The target is the Veg protein from Lactobacillales, or possibly one domain of it. The site takes in its N-terminal tail and the helix that follows, along with a short helix, loop and strand near the C-terminus.

Target sequence: MPSTIDKIKSELTDNKGMPVTITTQLGRKKAKQQKGILKEVYPSVFIVELNDDTFVDRVSYSYTDVLTENIKLEFGDESVVE

Starting binder, a 124-residue nanobody: QVQLQESGGGLVQAGESLRLSCAASGGTLSKYDMGWFRQAPGKEREFVASIDWSSGGTYAMDFVKGRFTISRDNSKNTLYLQMNSLKPEDTAVYYCAAIRIYMSGRKLHVDAYWGQGTQVTVSS

Co-folded model of the target and the binder:
Amino acid sequence: MPSTIDKIKSELTDNKGMPVTITTQLGRKKAKQQKGILKEVYPSVFIVELNDDTFVDRVSYSYTDVLTENIKLEFGDESVVE
Amino acid sequence: QVQLQESGGGLVQAGESLRLSCAASGGTLSKYDMGWFRQAPGKEREFVASIDWSSGGTYAMDFVKGRFTISRDNSKNTLYLQMNSLKPEDTAVYYCAAIRIYMSGRKLHVDAYWGQGTQVTVSS
């Protein structure tokens, strides 16, 4: 079986090019949610193009950010209704 | 619940070697990847290397590749990190972890257990 990092890479690769919502933990009870497109999956990082009004930023995230849940990922155009 | 205890840290000189151990108890590891993370003062915890417990397949980050070797002893339920050619920038608290990743709906989930950490200090 591939490593945990390979599992993350595999899931991201399967969703490459998809809309993604990134929830970033900023502190206790504080989080920031950003929407973008998952563009690239590299050995050490992955790249999201974040849509910030009319400006698009490319941001890199580490797989450690995912493992520690410093960021959380949700794929698709719509939020999951609870 | 899985419980993890690291040992083997200490103070060493640059270029020397150190072997870390992580004893696991209280549960099955077959669904988990086992790995090592490290956290230097003032920095975020970073991934070092992992092993798939059932298959023995390994992965290591480029910054330690060729210097660090992850391994396991299934009979002792113990994970190891052999650290060779140590550098001052390897100074950190090293954490053992048992981690499982899965998709649930459209969300990526992490299920993880962490050890308490063992200090490694590399002086020049």

Numbering runs sequentially along each chain, without an antibody scheme. All structures and binding effects here are computed predictions, not experimental findings. Each variant mutates the baseline, the best binder so far, and is compared with it.

## Positions 100 and 111

Arginine 100 to glutamate and aspartate 111 to histidine change two CDR3 residues with no steady target contact. Following these mutations, the complex shows impaired predicted binding, and both are dropped. The variant has no reliable pose, and the contacts do not explain the loss.

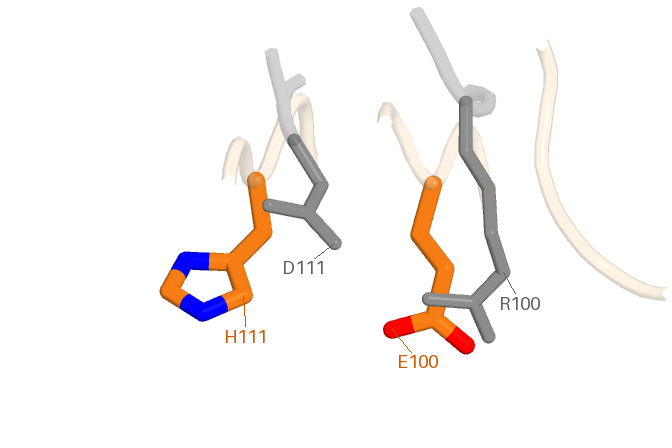
Arginine 100 to glutamate and aspartate 111 to histidine, with old side chains gray and new ones orange; target residues, blue in these close-ups, are too distant to appear. In every panel, a dashed line is a polar contact in that particular model; the text follows the consensus of the predictions, so the two can differ.

## Positions 108 and 110

Leucine 108 to phenylalanine and valine 110 to alanine also fall in CDR3. Leu108 rests against target Glu11 and makes a backbone hydrogen bond with target Leu73, while Val110 meets target Val66 and Glu69. Carrying both, the binder is expected to attach less firmly, so the baseline stays. Its position is uncertain. The ring may crowd the site, or alanine may leave a gap.

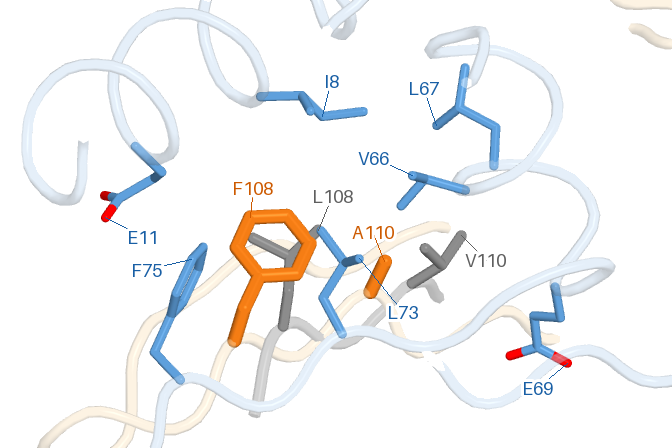
Leucine 108 to phenylalanine and valine 110 to alanine, near target Glu11, Val66, Glu69 and Leu73.

## Positions 52 and 59

In CDR2, aspartate 52 to tyrosine replaces a residue that grazes target Pro2, and tyrosine 59 to valine one that lies against target Ile5. With these, the modelled binder holds the target about as firmly, and neither is kept. Tyr52 now meets target Pro2 and Ser3, and Val59 meets Pro2. Binder Asp33 and Phe47 reach target Met1, but Asp33 stops packing against target Thr4. Gains along the tail may simply offset losses on the helix.

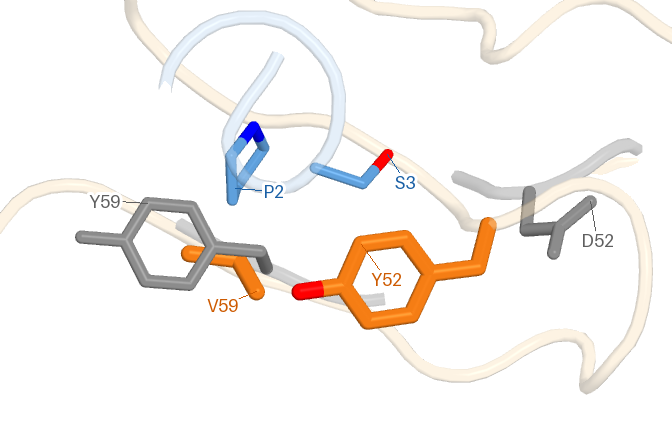
Aspartate 52 to tyrosine and tyrosine 59 to valine by target Pro2 and Ser3, with the old binder laid onto the new pose.

## Positions 100 and 106

Arginine 100 to glutamate is paired with arginine 106 to glycine. Arg100 has no steady contact, while Arg106 leans on target Phe75 and bonds to it backbone to backbone. The variant is predicted to bind far more avidly and becomes the baseline.

Gly106 keeps the backbone bond, and Glu100 makes no steady contact. Elsewhere, binder Ser50 gains a hydrogen bond to target Thr4, binder Asp52 a salt bridge to target Lys7, and binder Met61 contact with target Thr64. Binder Ile101 leaves Thr4. Glycine's flexibility may let the binder seat better, though neither mutation can be credited alone. Glu100 is evidently tolerated here, which casts suspicion on His111 in the first variant.

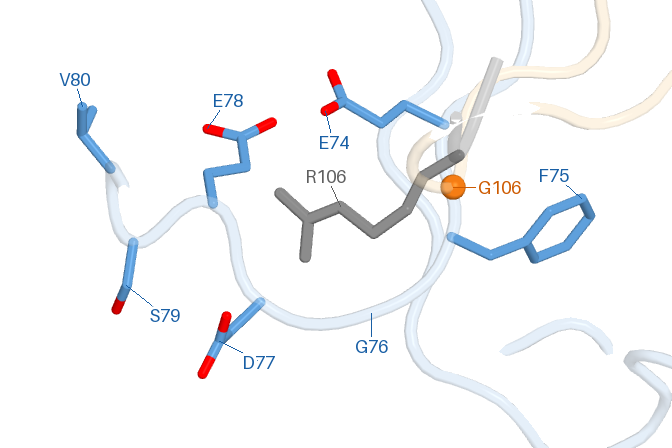
Arginine 106 to glycine beside target Glu74 through Val80, including Phe75.

## Positions 101 and 110

Isoleucine 101 to leucine reshapes a contact with target Ile8. Valine 110 to asparagine alters a residue now set against target Val66, Leu67 and Glu69. In the prediction this looks like a much worse binder, and it is discarded. No dependable pose emerges. An amide may suit the largely nonpolar patch poorly, and leucine's different branching could also matter.

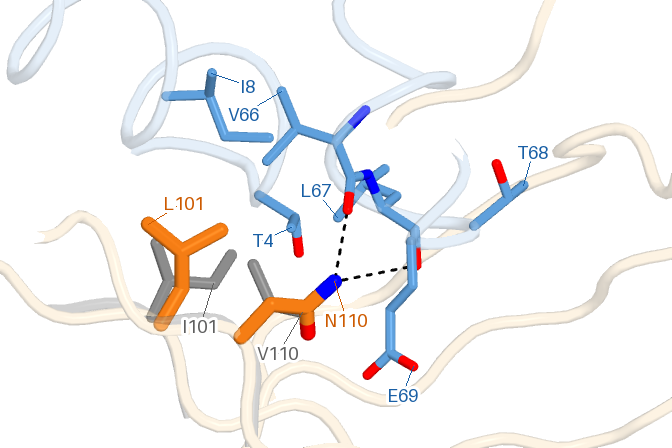
Isoleucine 101 to leucine and valine 110 to asparagine, near target Ile8, Val66, Leu67 and Glu69.

## Positions 57 and 59

Glycine 57 to methionine adds a side chain where CDR2 only brushes target Ser3. Tyrosine 59 to phenylalanine removes the hydroxyl from the ring against target Ile5. Versus the baseline, the variant is predicted to be much the stronger binder, and both mutations carry forward. Met57 lies on target Met1 and Ser3, while Phe59 keeps Ile5 and adds Ser3. Together they plausibly cover more of the N-terminus without giving up the helix.

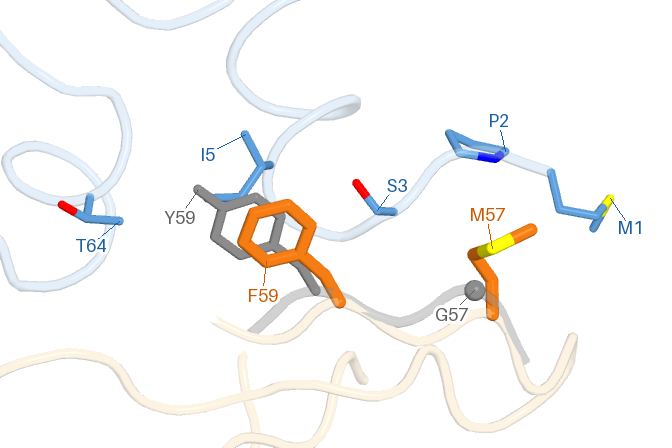
Glycine 57 to methionine and tyrosine 59 to phenylalanine, with target Met1, Pro2, Ser3 and Ile5.

## Positions 33 and 105

Aspartate 33 to glutamate lengthens a CDR1 residue that hydrogen-bonds to target Thr4 and forms a salt bridge with target Lys7. Glycine 105 to leucine enlarges one that skims target Glu74. Following the pair, computed binding is severely impaired, and neither is retained. The binder cannot be placed with confidence. Glutamate may overshoot its partners despite keeping the charge, or CDR3 may need glycine's backbone freedom.

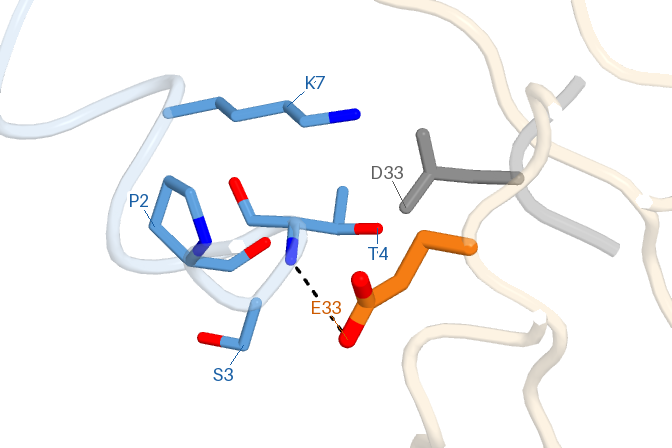
Aspartate 33 to glutamate, near target Thr4 and Lys7.

## Positions 106 and 110

Glycine 106 to proline sits at the backbone bond to target Phe75, and valine 110 to leucine at the contact with target Val66, Leu67 and Glu69. Carrying these, the binder is expected to attach far less firmly, and the baseline stands.

Both positions keep their contacts, and Pro106 adds target Glu74. However, binder Met57, Ile99 and Met103 lose their packing on target Ser3, Leu67 and Phe75, respectively. A stiffer loop or a longer side chain may shift the whole binder.

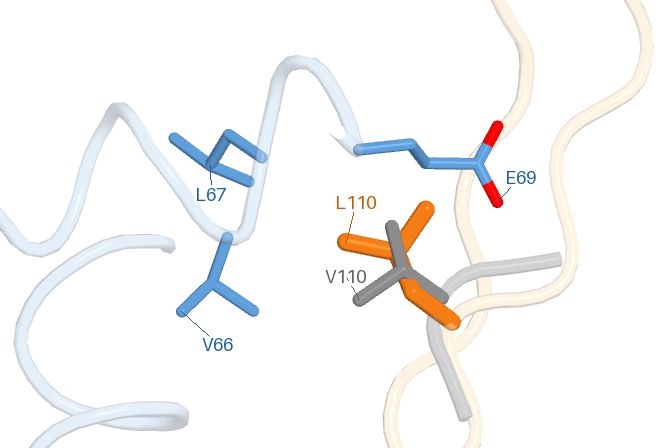
Valine 110 to leucine against target Val66, Leu67 and Glu69.

## Positions 50 and 55

Serine 50 to tyrosine replaces a hydrogen-bond partner of target Thr4, and serine 55 to phenylalanine a neighbor of target Met1. With the two rings, the modelled binder holds much less firmly, so both are rejected. The pose is unresolved. Tyrosine probably cannot reproduce serine's short-range bond, though Phe55 may contribute to the loss.

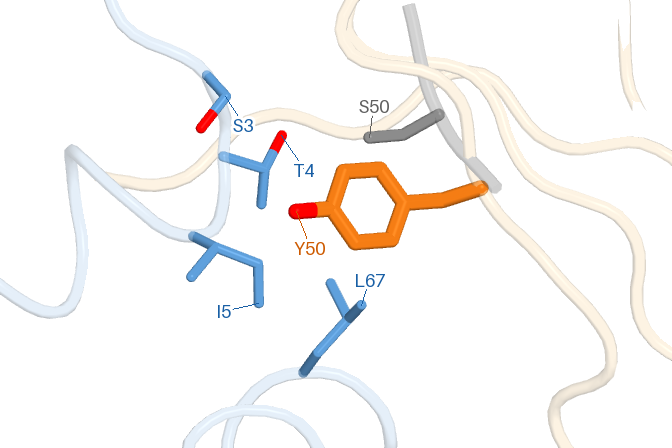
Serine 50 to tyrosine, near target Ser3, Thr4, Ile5 and Leu67.

## Positions 57 and 110

Methionine 57 to glutamine changes the contact with target Met1 and Ser3, and valine 110 to lysine that with target Val66, Leu67 and Glu69. The variant is predicted to bind far less avidly and is set aside. It has no trustworthy pose. Both mutations put polar groups where nonpolar ones packed, which may outweigh any attraction between lysine and Glu69.

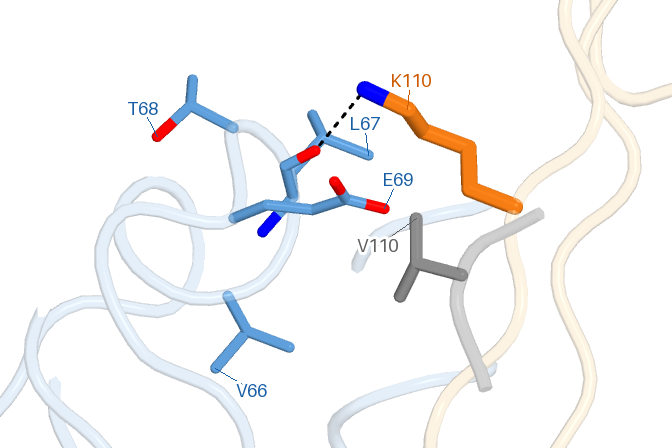
Valine 110 to lysine, beside target Val66 through Glu69.

## Positions 103 and 108

Methionine 103 to serine shortens a residue lying on target Glu11 and Phe75. Leucine 108 to methionine changes one that touches target Glu11, Val66 and Leu73 and bonds to the Leu73 backbone. The model makes this look like a far worse binder, and the baseline is unchanged.

Ser103 hydrogen-bonds to Glu11, and Met108 contacts target Glu11, Leu12, Leu73 and Phe75. Binder Val110 gains a backbone bond to target Lys72 but leaves Leu67. The backbone bonds to Leu73 and Phe75 both disappear, suggesting that CDR3 slips along the target strand and the new contacts cannot compensate.

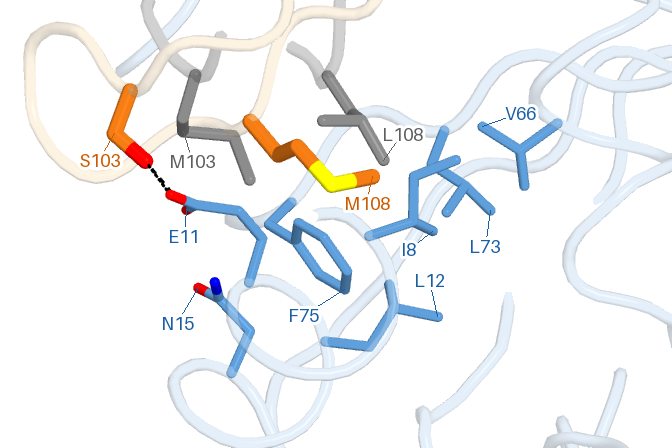
Methionine 103 to serine and leucine 108 to methionine, among target Glu11, Leu12, Leu73 and Phe75.

## Positions 101 and 108

Isoleucine 101 to tyrosine acts at the contact with target Ile8, and leucine 108 to glutamate at that with target Glu11, Val66 and Leu73. Versus the baseline, this is predicted to be much the weaker binder, and it goes no further. No convincing pose is found. Glutamate would bring like charge near Glu11, and tyrosine may fit poorly against Ile8.

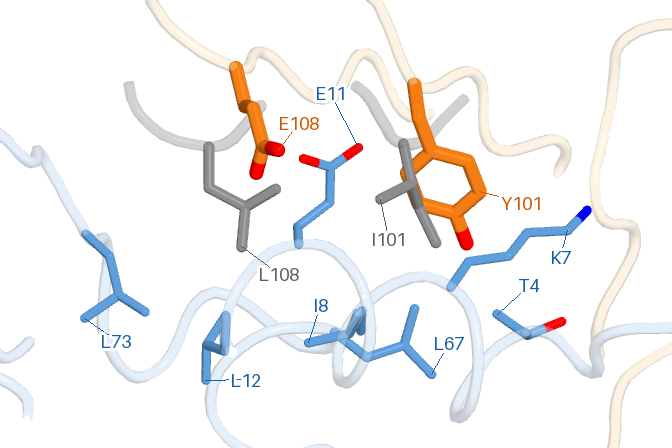
Isoleucine 101 to tyrosine and leucine 108 to glutamate, laid onto the earlier pose near target Ile8, Glu11 and Leu73.

## Positions 105 and 108

Glycine 105 to aspartate changes the residue skimming target Glu74, and leucine 108 to tyrosine the one bonded to target Leu73. Following these mutations, predicted binding falls sharply, and both are dropped. The placement is again uncertain. Losing glycine may strain the loop, or a ring at 108 may not fit between helix and strand.

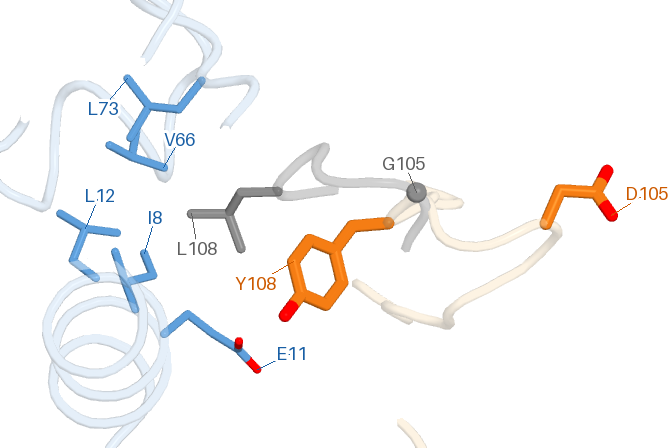
Glycine 105 to aspartate and leucine 108 to tyrosine, laid onto the earlier pose near target Glu11, Val66 and Leu73.

## Positions 50 and 108

Serine 50 to aspartate puts a charge at the hydrogen bond to target Thr4. Leucine 108 to phenylalanine returns to the contact with target Glu11, Val66 and Leu73. Carrying both, the binder is expected to attach far less firmly, and neither is adopted. There is no reliable pose. Repeated losses with rings at 108 suggest limited room, although Asp50 could also be responsible.

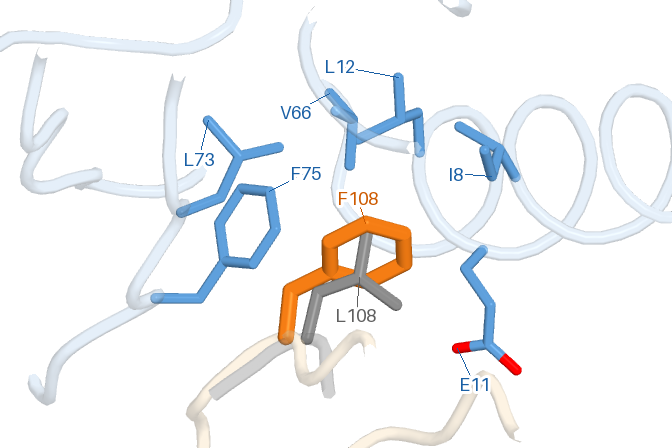
Leucine 108 to phenylalanine, among target Ile8, Glu11, Val66, Leu73 and Phe75.

## Positions 52 and 112

Aspartate 52 to valine removes a salt bridge with target Lys7. Alanine 112 to lysine changes a CDR3 residue with no steady contact. With these, the modelled binder holds the target more firmly and becomes the baseline.

Val52 packs against target Ser3 and Lys7. Lys112 forms a salt bridge with target Glu69 and a hydrogen bond to the target Leu67 backbone. Binder Phe37 and Phe47 lose some framework contacts. The new charge pair and packing may outweigh the lost bridge, especially as binder Asp33 still pairs with Lys7.

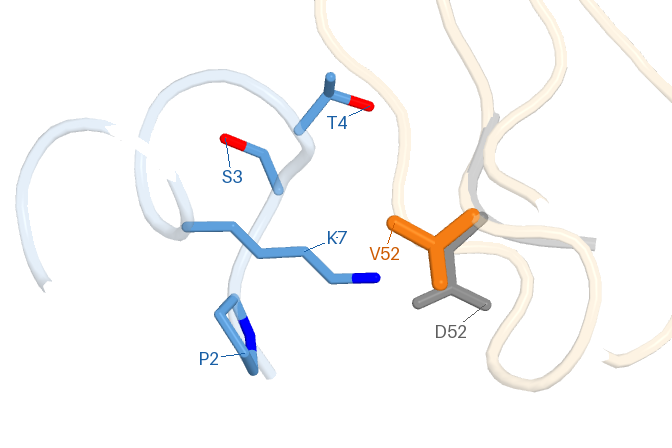
Aspartate 52 to valine, next to target Ser3, Thr4 and Lys7.

## Positions 50 and 99

Serine 50 to glycine removes the hydroxyl bonded to target Thr4, and isoleucine 99 to asparagine changes a contact with target Leu67. The variant is predicted to bind much less avidly and is not kept. Its pose is undetermined. Either the missing bond or a polar amide against leucine could account for the loss.

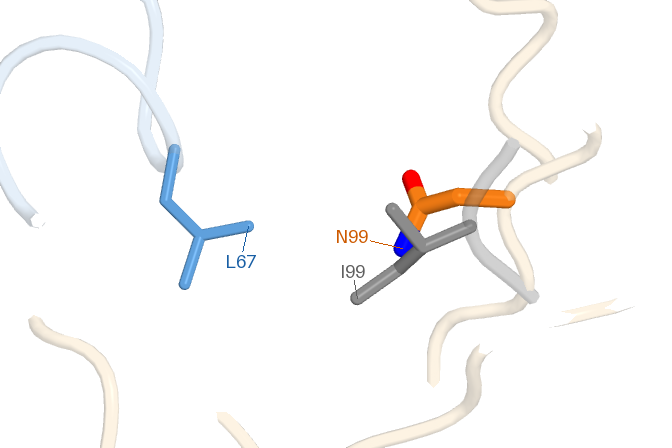
Isoleucine 99 to asparagine, laid onto the earlier pose beside target Leu67.

## Positions 55 and 108

Serine 55 to valine alters a faint contact with target Met1. Leucine 108 to proline replaces the residue touching target Glu11 and bonded to the target Leu73 backbone. Computationally this looks like a far worse binder, so the baseline remains. The binder has no settled position. Proline lacks a backbone NH and could disrupt pairing with the strand, though Val55 is not tested separately.

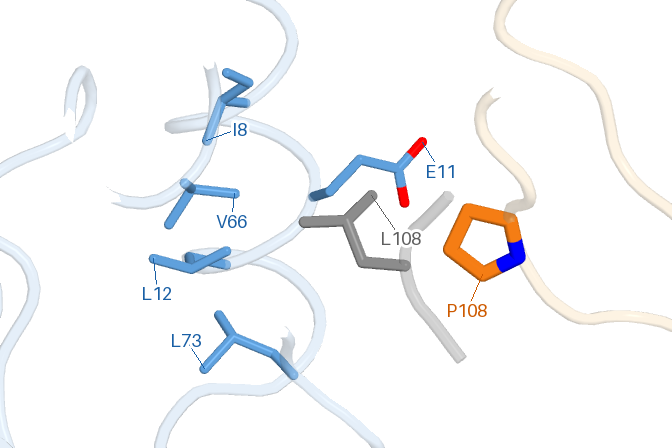
Leucine 108 to proline, laid onto the earlier pose near target Glu11, Val66 and Leu73.

## The resulting design

The best design carries aspartate 52 to valine, glycine 57 to methionine, tyrosine 59 to phenylalanine, arginine 100 to glutamate, arginine 106 to glycine and alanine 112 to lysine. It is predicted to bind far better than the start, with a confidently modelled interface.

Final sequence: QVQLQESGGGLVQAGESLRLSCAASGGTLSKYDMGWFRQAPGKEREFVASIVWSSGMTFAMDFVKGRFTISRDNSKNTLYLQMNSLKPEDTAVYYCAAIEIYMSGGKLHVDKYWGQGTQVTVSS

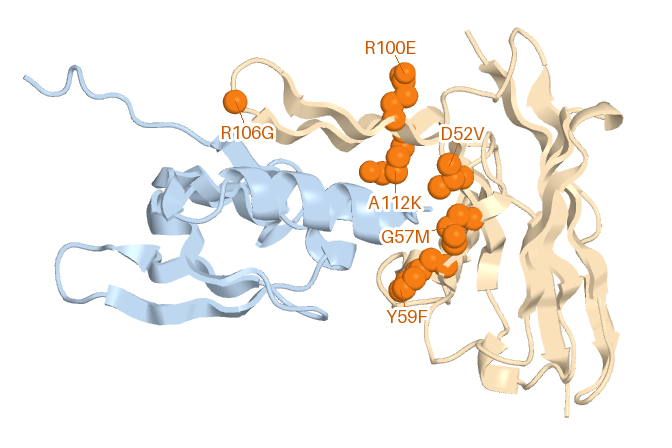
The final complex, with the target pale blue, the binder pale orange and side chains that differ from the start as orange spheres.

## What the target wants

At the target's N-terminus, the predictions favor short polar side chains surrounded by nonpolar packing. Binder Asp33 and Ser50 bond to target Thr4, and Asp33 also pairs with target Lys7. Binder Val52, Met57 and Phe59 cover the tail and the start of the helix.

In CDR3, they favor backbone bonds from binder Gly106 and Leu108 to target Phe75 and Leu73. Around these, binder Ile99, Ile101, Met103 and Val110 supply closely fitted nonpolar contacts with target Leu67, Ile8, Phe75 and Val66, respectively. A positive side chain at binder position 112 suits target Glu69.

The predictions disfavor replacing binder Ser50, Leu108 or Val110, where every substitution tried accompanies a loss, even a conservative one. Changes to binder Asp33, Ser55, Ile99, Ile101, Met103 and Gly105 also fare poorly, on thinner evidence. Because all mutations come in pairs, these preferences are inferences. The main things to avoid appear to be rings in tight spaces, polar groups on nonpolar patches, and anything that pulls CDR3 off the target strand.